# Reshaping a nanobody against a DUF86 protein

The surface covered by this nanobody was largely helical, with leucine side chains set among many charged and polar ones. It belonged to a DUF86 domain-containing protein from Gemmatimonadota, and the sequence used may be just one domain of it. The structures here were modeled, so every effect on binding is a prediction, not a measurement.

Target sequence: MTSPESEARKALNRLLRAVEKSRREMESLAAAIRHAEGDDFPTDRYDEVADQLDFVTEFVHEEGRRLQNKILQAGGLEPGRVRRSST

Starting nanobody: EVQLVESGGGTVQPGGSLRLSCEVSGTDFVILRMGWDRQAPGKQRELVATIRYTGSTNYADSVKGRFAISRDKDKNTVYLEMNNLKPEDTAVYYCDVEYWDFGEPQYLRSWGQGTQVTVSS

Backbone model:
């Protein structure tokens, strides 16, 4: 039986993967169309869409951080901080 | 987990310039925000500059107009261009990142080992 925190983390993990995949697919599409259209490529439209995806992605991240902090605070735990280890 | 490799520190005269770099590597992660902190001897660590996922930047008042943060999302690398350096900028500079770990799903924050910047005549 999984906890609500575990289910929220799984859902957020899937959402963040989907958002990352969407960004990569849009970049791939833009590249293919730019190759096919050359000087006719609508750079401003694609830049605008890329900016919009970045804003959506940041929103998902910020809401995900808020959810993580709220769940851990309710459980009496703070998110751990990880420093880079020397190896 | 991620590894951070900082470079570009050194000793310069007042008015000089340096460019710091920090490359973030690891398995299956995405960076939410990147930035630089610094700590001078006997002082508290302070935020110098950040760059958000959207590319929006924020700077400490003491460095505005002199420092410029930028990044390369594809290389997971953040840069700090420091111009018109002053003795007050002498500190250890730390790369500071927040990221999502897909392998062990959670947000984490990591700092590097730091790179020394010394501004002296």

The nanobody began with all three binding loops engaged. CDR1 reached target R17, E20, H61 and R65, CDR2 lay around target R23 and D54 to E58, and CDR3 spanned the stretches from target R9 to R17 and H61 to Q68. Each round changed the best design so far.

## Round 1: L32I and Y107N

Binder L32, in CDR1, rested against target H61 and R65. Binder Y107, in CDR3, covered target H61, G64, R65 and Q68, with hydrogen bonds to H61 and Q68. Together, L32I and Y107N caused a large predicted loss.

The variant could not be placed reliably on the target. Losing the broad tyrosine ring was a plausible cause, though the changes were not separated.

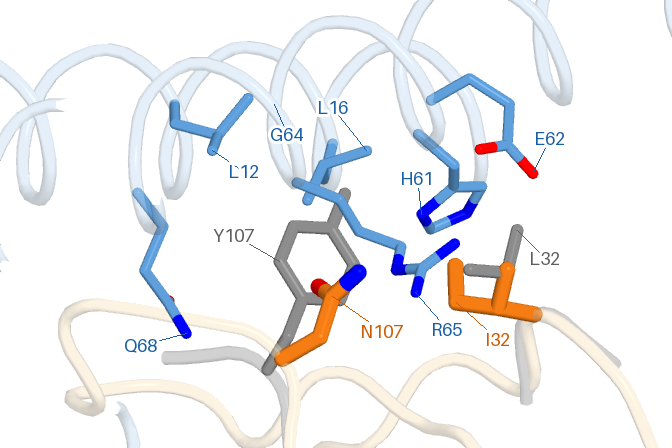
Y107N and L32I laid onto the earlier pose near target H61, R65 and Q68, with old side chains gray, new ones orange and target residues blue. Only one of the repeated predictions is pictured each time, with dashes for its possible hydrogen bonds; the text counts only contacts that most of the models share.

## Round 2: D101Q and R109A

In CDR3, D101 only grazed target N13, and R109 brushed target R81 and V82. The design carrying D101Q and R109A ranked far lower.

No dependable binding geometry emerged. Both changes removed a charge, but such faint contacts did not explain the result.

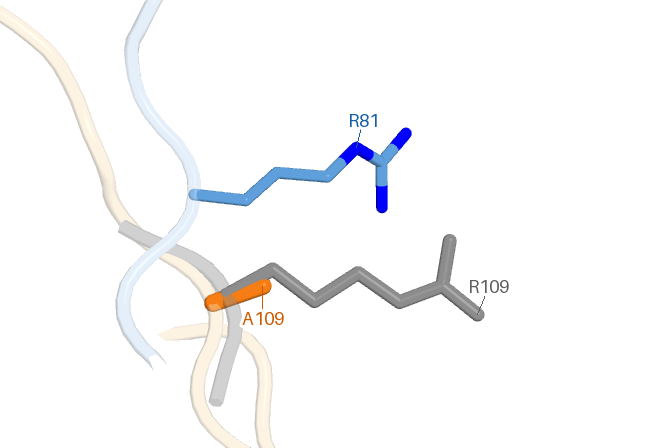
R109A overlaid on the earlier pose beside target R81.

## Round 3: L32N, W100T, P105H and Y107V

L32N and Y107V revisited the binder residues beside target H61 and R65. W100T replaced a CDR3 ring lying against target L12, N13 and L16, while P105H replaced a proline that touched target N13 and hydrogen-bonded to R9 through its backbone. The calculation strongly disfavored the set.

Its placement was uncertain. Stripping out two aromatic rings probably cost much buried surface, but no single change could be blamed.

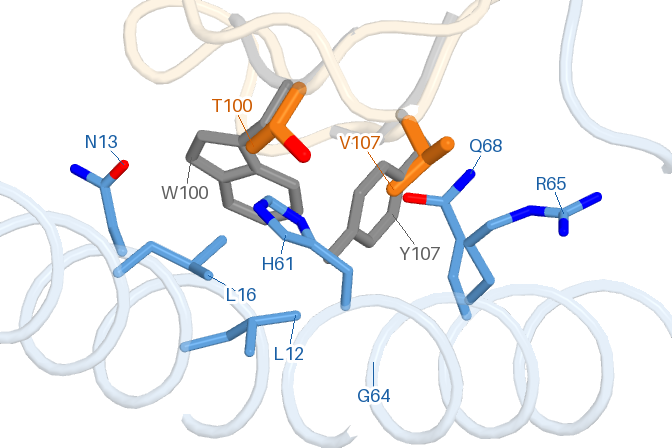
Y107V and W100T on the earlier pose, near target L12, N13, L16 and H61.

## Round 4: F102W

Binder F102, in CDR3, leaned on target L16 and R17, and its backbone hydrogen-bonded to N13. F102W underperformed in silico.

The tryptophan touched target N13, L16, R17 and E20, but the backbone bond disappeared, as did the salt bridge from binder D28 to target R17. The larger ring may have displaced its neighbors.

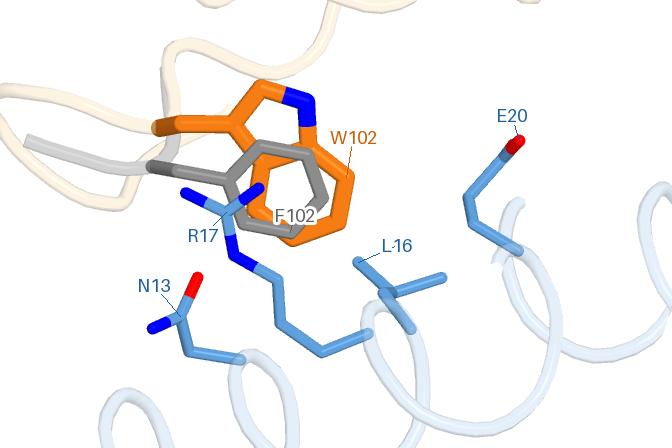
F102W beside target N13, L16, R17 and E20.

## Round 5: V30H, D101K, F102W and P105L

F102W returned alongside V30H, at a CDR1 position touching target E20, and D101K and P105L, both near target N13. The combination was predicted to be very damaging.

There was no trustworthy pose to inspect. Beyond the cost of F102W, an added lysine might have been unwelcome near this arginine-rich helix.

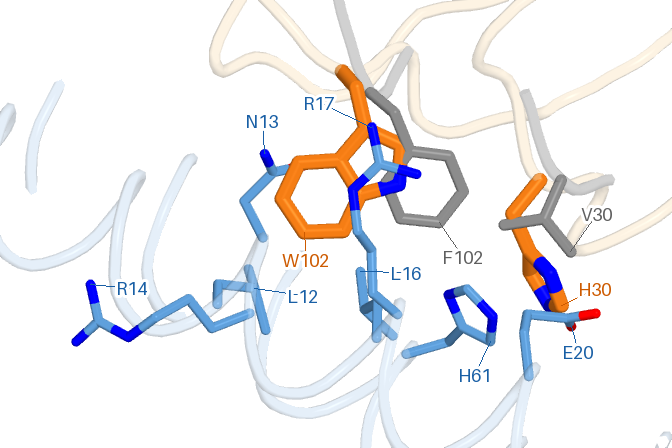
F102W and V30H superimposed on the earlier pose, near target L16, R17 and E20.

## Round 6: Y107S

Y107S alone removed the binder ring that covered target H61, G64, R65 and Q68. This variant ranked far below the starting design.

It found no convincing position on the target. Serine kept a hydroxyl but was presumably too short to fill the tyrosine's space.

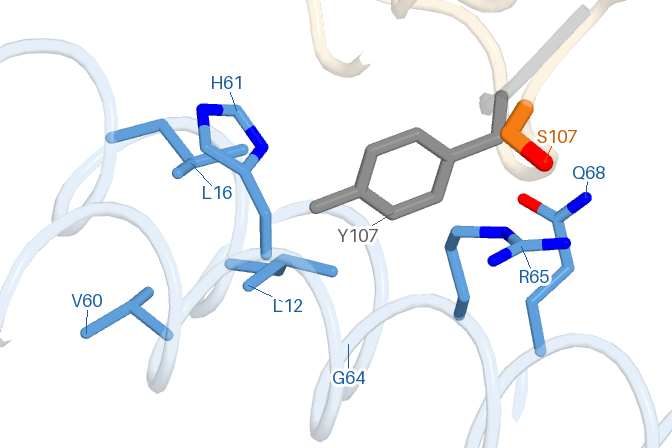
Y107S mapped onto the earlier pose by target H61, G64, R65 and Q68.

## Round 7: W100L

Binder W100 lay against target L12, N13 and L16 and hydrogen-bonded to N13. W100L brought a large predicted loss.

The binding arrangement became uncertain. Hydrophobicity alone seemed insufficient, since leucine lacks both the flat face and the hydrogen-bond donor of tryptophan.

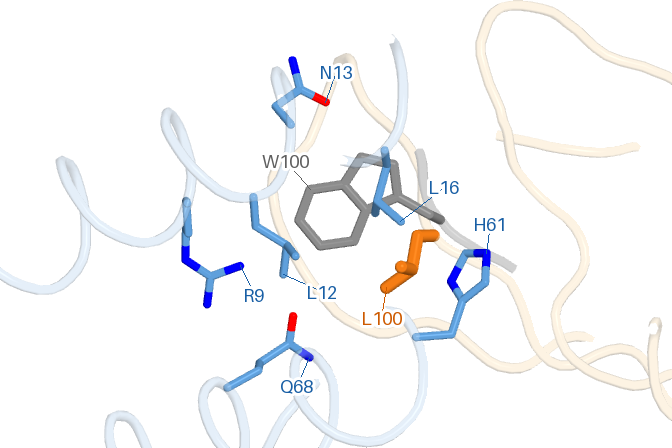
W100L placed on the earlier pose near target L12, N13 and L16.

## Round 8: Q106W and Y107I

Q106W replaced a CDR3 glutamine that skimmed target R9 and Q68, while Y107I replaced the tyrosine bonded to target H61. The pair outperformed the starting design in silico, and both changes were carried forward.

The pose shifted. Binder W106 settled against target R9, Q68, I71 and L72, while I107 still touched H61, G64 and R65 and kept the backbone bond to Q68. Binder E98 gained a hydrogen bond to target H61. New hydrophobic burial may have outweighed losing the tyrosine, although neither change was tested alone.

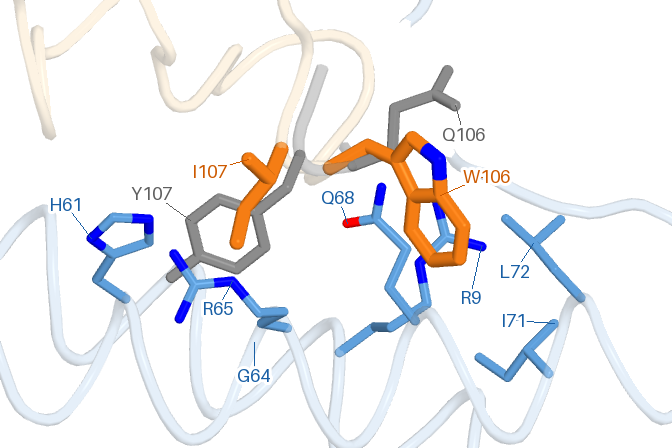
Y107I and Q106W among target R9, H61, Q68, I71 and L72.

## Round 9: R52N and I107S

Binder R52, in CDR2, now formed salt bridges with target E58 and E62, and I107 sat against target H61, G64 and R65. R52N with I107S was disfavored by the calculation.

The pose moved again. Binder N52 hydrogen-bonded to target E58, while S107 hardly reached Q68. Lost charge pairing, lost packing or both could have been responsible.

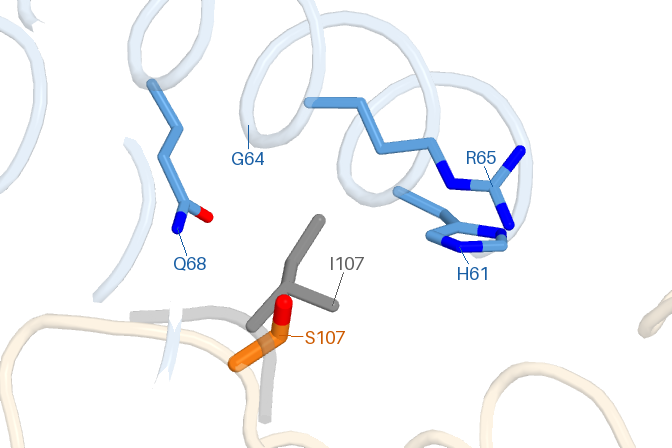
I107S with target H61, G64, R65 and Q68.

## Round 10: G103D

Binder G103, in CDR3, had no lasting contact with the target. G103D left the ranking about level and was not kept.

The aspartate found no regular partner either, which probably explained its tolerance.

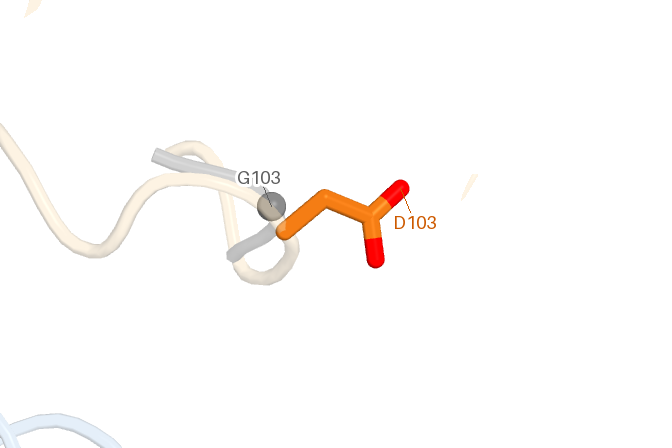
G103D, with no target residue near enough to draw.

## Round 11: L108F

Binder L108, also in CDR3, likewise lacked a consistent target contact. L108F produced a predicted gain and joined the best design so far.

The phenylalanine made no persistent contact at this stage, so the interface offered no clear explanation.

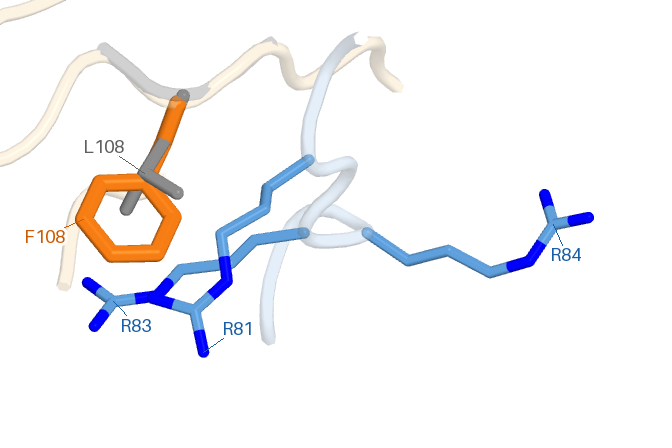
L108F with target R81, R83 and R84.

## Round 12: L32F

By now, binder L32 rested only on target H61. L32F was predicted to be tolerated, with no clear advantage, and was set aside.

The ring reached target L16, T57, V60 and H61, but binder I107 lost packing against H61 and Q68. These effects may have canceled.

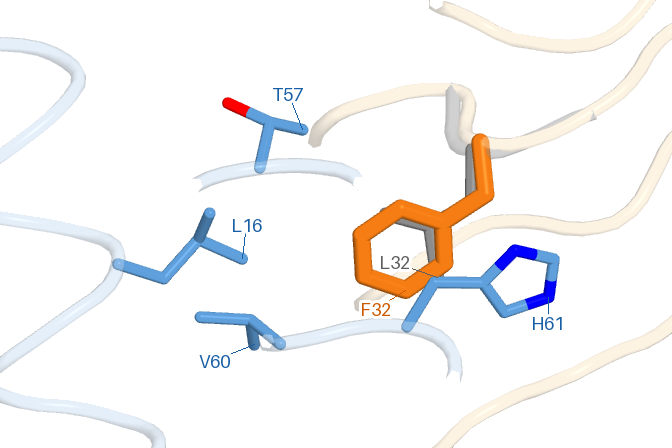
L32F against target L16, T57, V60 and H61.

## Round 13: V30L, L32F, R52K and P105E

V30L and L32F enlarged the CDR1 residues touching target E20 and H61. R52K altered the salt-bridge partner of target E58, and P105E replaced the proline beside target R9 and N13. This design ranked higher, and all four changes were retained.

Binder L30 and F32 both reached target L16, with F32 also covering T57, V60 and H61. Binder E105 kept the backbone bond to target R9 and added contact with K10, while K52 scarcely met E58. Fuller packing and an acid near basic residues plausibly helped, but the credit could not be divided.

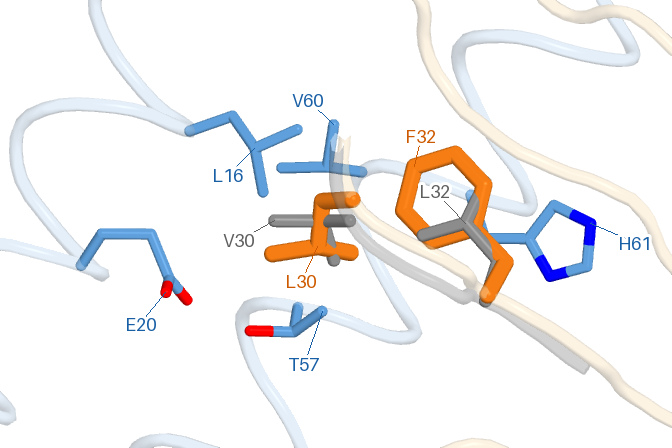
L32F and V30L near target L16, E20, T57, V60 and H61.

## Round 14: D28V, F32T, T54R and Y99Q

In CDR1, D28V removed the acid paired with target R17, and F32T removed the ring spanning L16, T57, V60 and H61. In CDR2, T54R changed a residue touching target D54, F55 and E58. In CDR3, Y99Q replaced a hydrogen-bond partner of target R84. The variant underperformed badly in silico.

Binder V28 and Q99 made no stable contacts, T32 touched only target H61, and R54 kept the threonine's neighbors. The missing salt bridge and thinner packing were reasonable suspects, though neither was isolated.

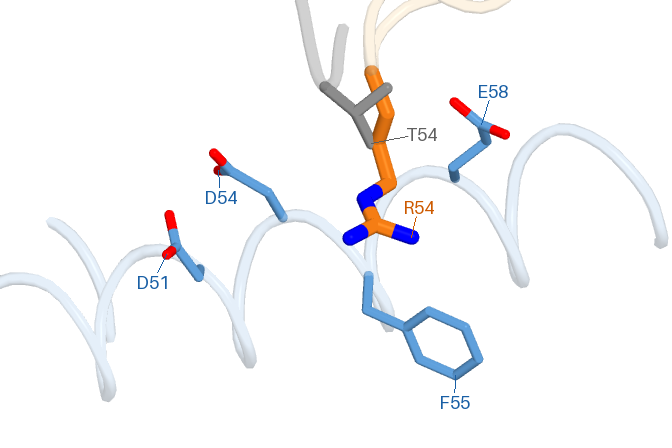
T54R beside target D51, D54, F55 and E58.

## Round 15: E98R and W106H

In CDR3, E98 hydrogen-bonded to target H61 and paired with R65, while W106 covered target R9, Q68, I71, L72 and V82. With E98R and W106H, the predicted loss was large.

Binder R98 now put a positive charge near target R65. Binder H106 hydrogen-bonded to target R9, Q68 and R81 but left I71, L72 and V82. Repulsion and lost hydrophobic burial could both have contributed.

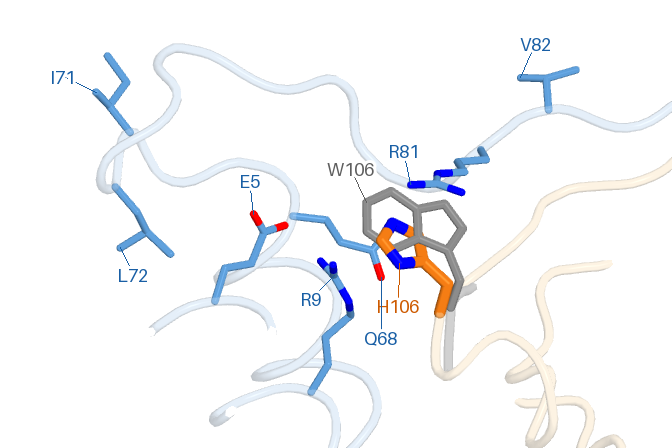
W106H among target R9, Q68, I71, L72, R81 and V82.

## Round 16: Y99S

Y99S shortened the binder residue hydrogen-bonded to target R84. The design ranked about the same, and the tyrosine stayed.

Serine made no sustained target contact, suggesting that this bond was dispensable.

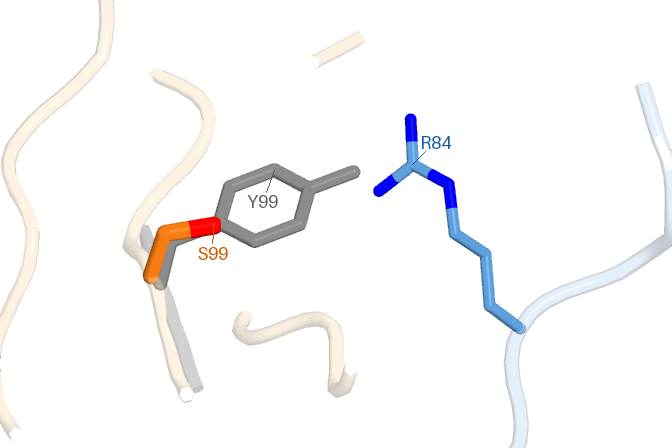
Y99S near target R84.

## What the predictions favor

The best design overall came from round 13 and ranked far above the start. It carried V30L, L32F, R52K, P105E, Q106W, Y107I and L108F.

Final nanobody: EVQLVESGGGTVQPGGSLRLSCEVSGTDFLIFRMGWDRQAPGKQRELVATIKYTGSTNYADSVKGRFAISRDKDKNTVYLEMNNLKPEDTAVYYCDVEYWDFGEEWIFRSWGQGTQVTVSS

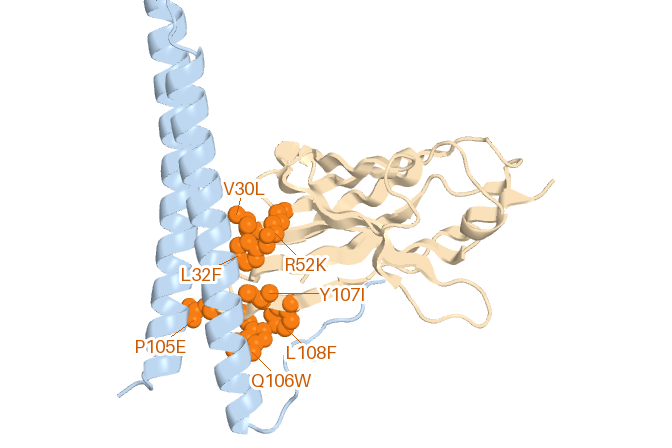
The final complex, with the target pale blue, the binder pale orange and side chains that differ from the start as orange spheres.

The predictions favored a binder that covered the target's exposed hydrophobic side chains. In CDR3, that meant tryptophan at 100 against target L12 and L16, phenylalanine at 102 against L16 and R17, and tryptophan at 106 over I71 and L72, paired with isoleucine at 107. Phenylalanine was also preferred at 108, where it ultimately lay against target V82 and R84. In CDR1, L30 and F32 covered target L16, although their predicted benefit appeared only within a group of changes.

Around this core, the favored design kept binder D28 and E98 opposite target R17 and R65, with binder Y53 and T54 against the helix around target D54. Binder positions 99 and 103 each tolerated the substitution tried.

The calculations argued against leucine at 100, tryptophan at 102 and small polar residues at 107. They also disfavored combinations that removed the acid at 28 or 98, or neutralized D101 and R109 together.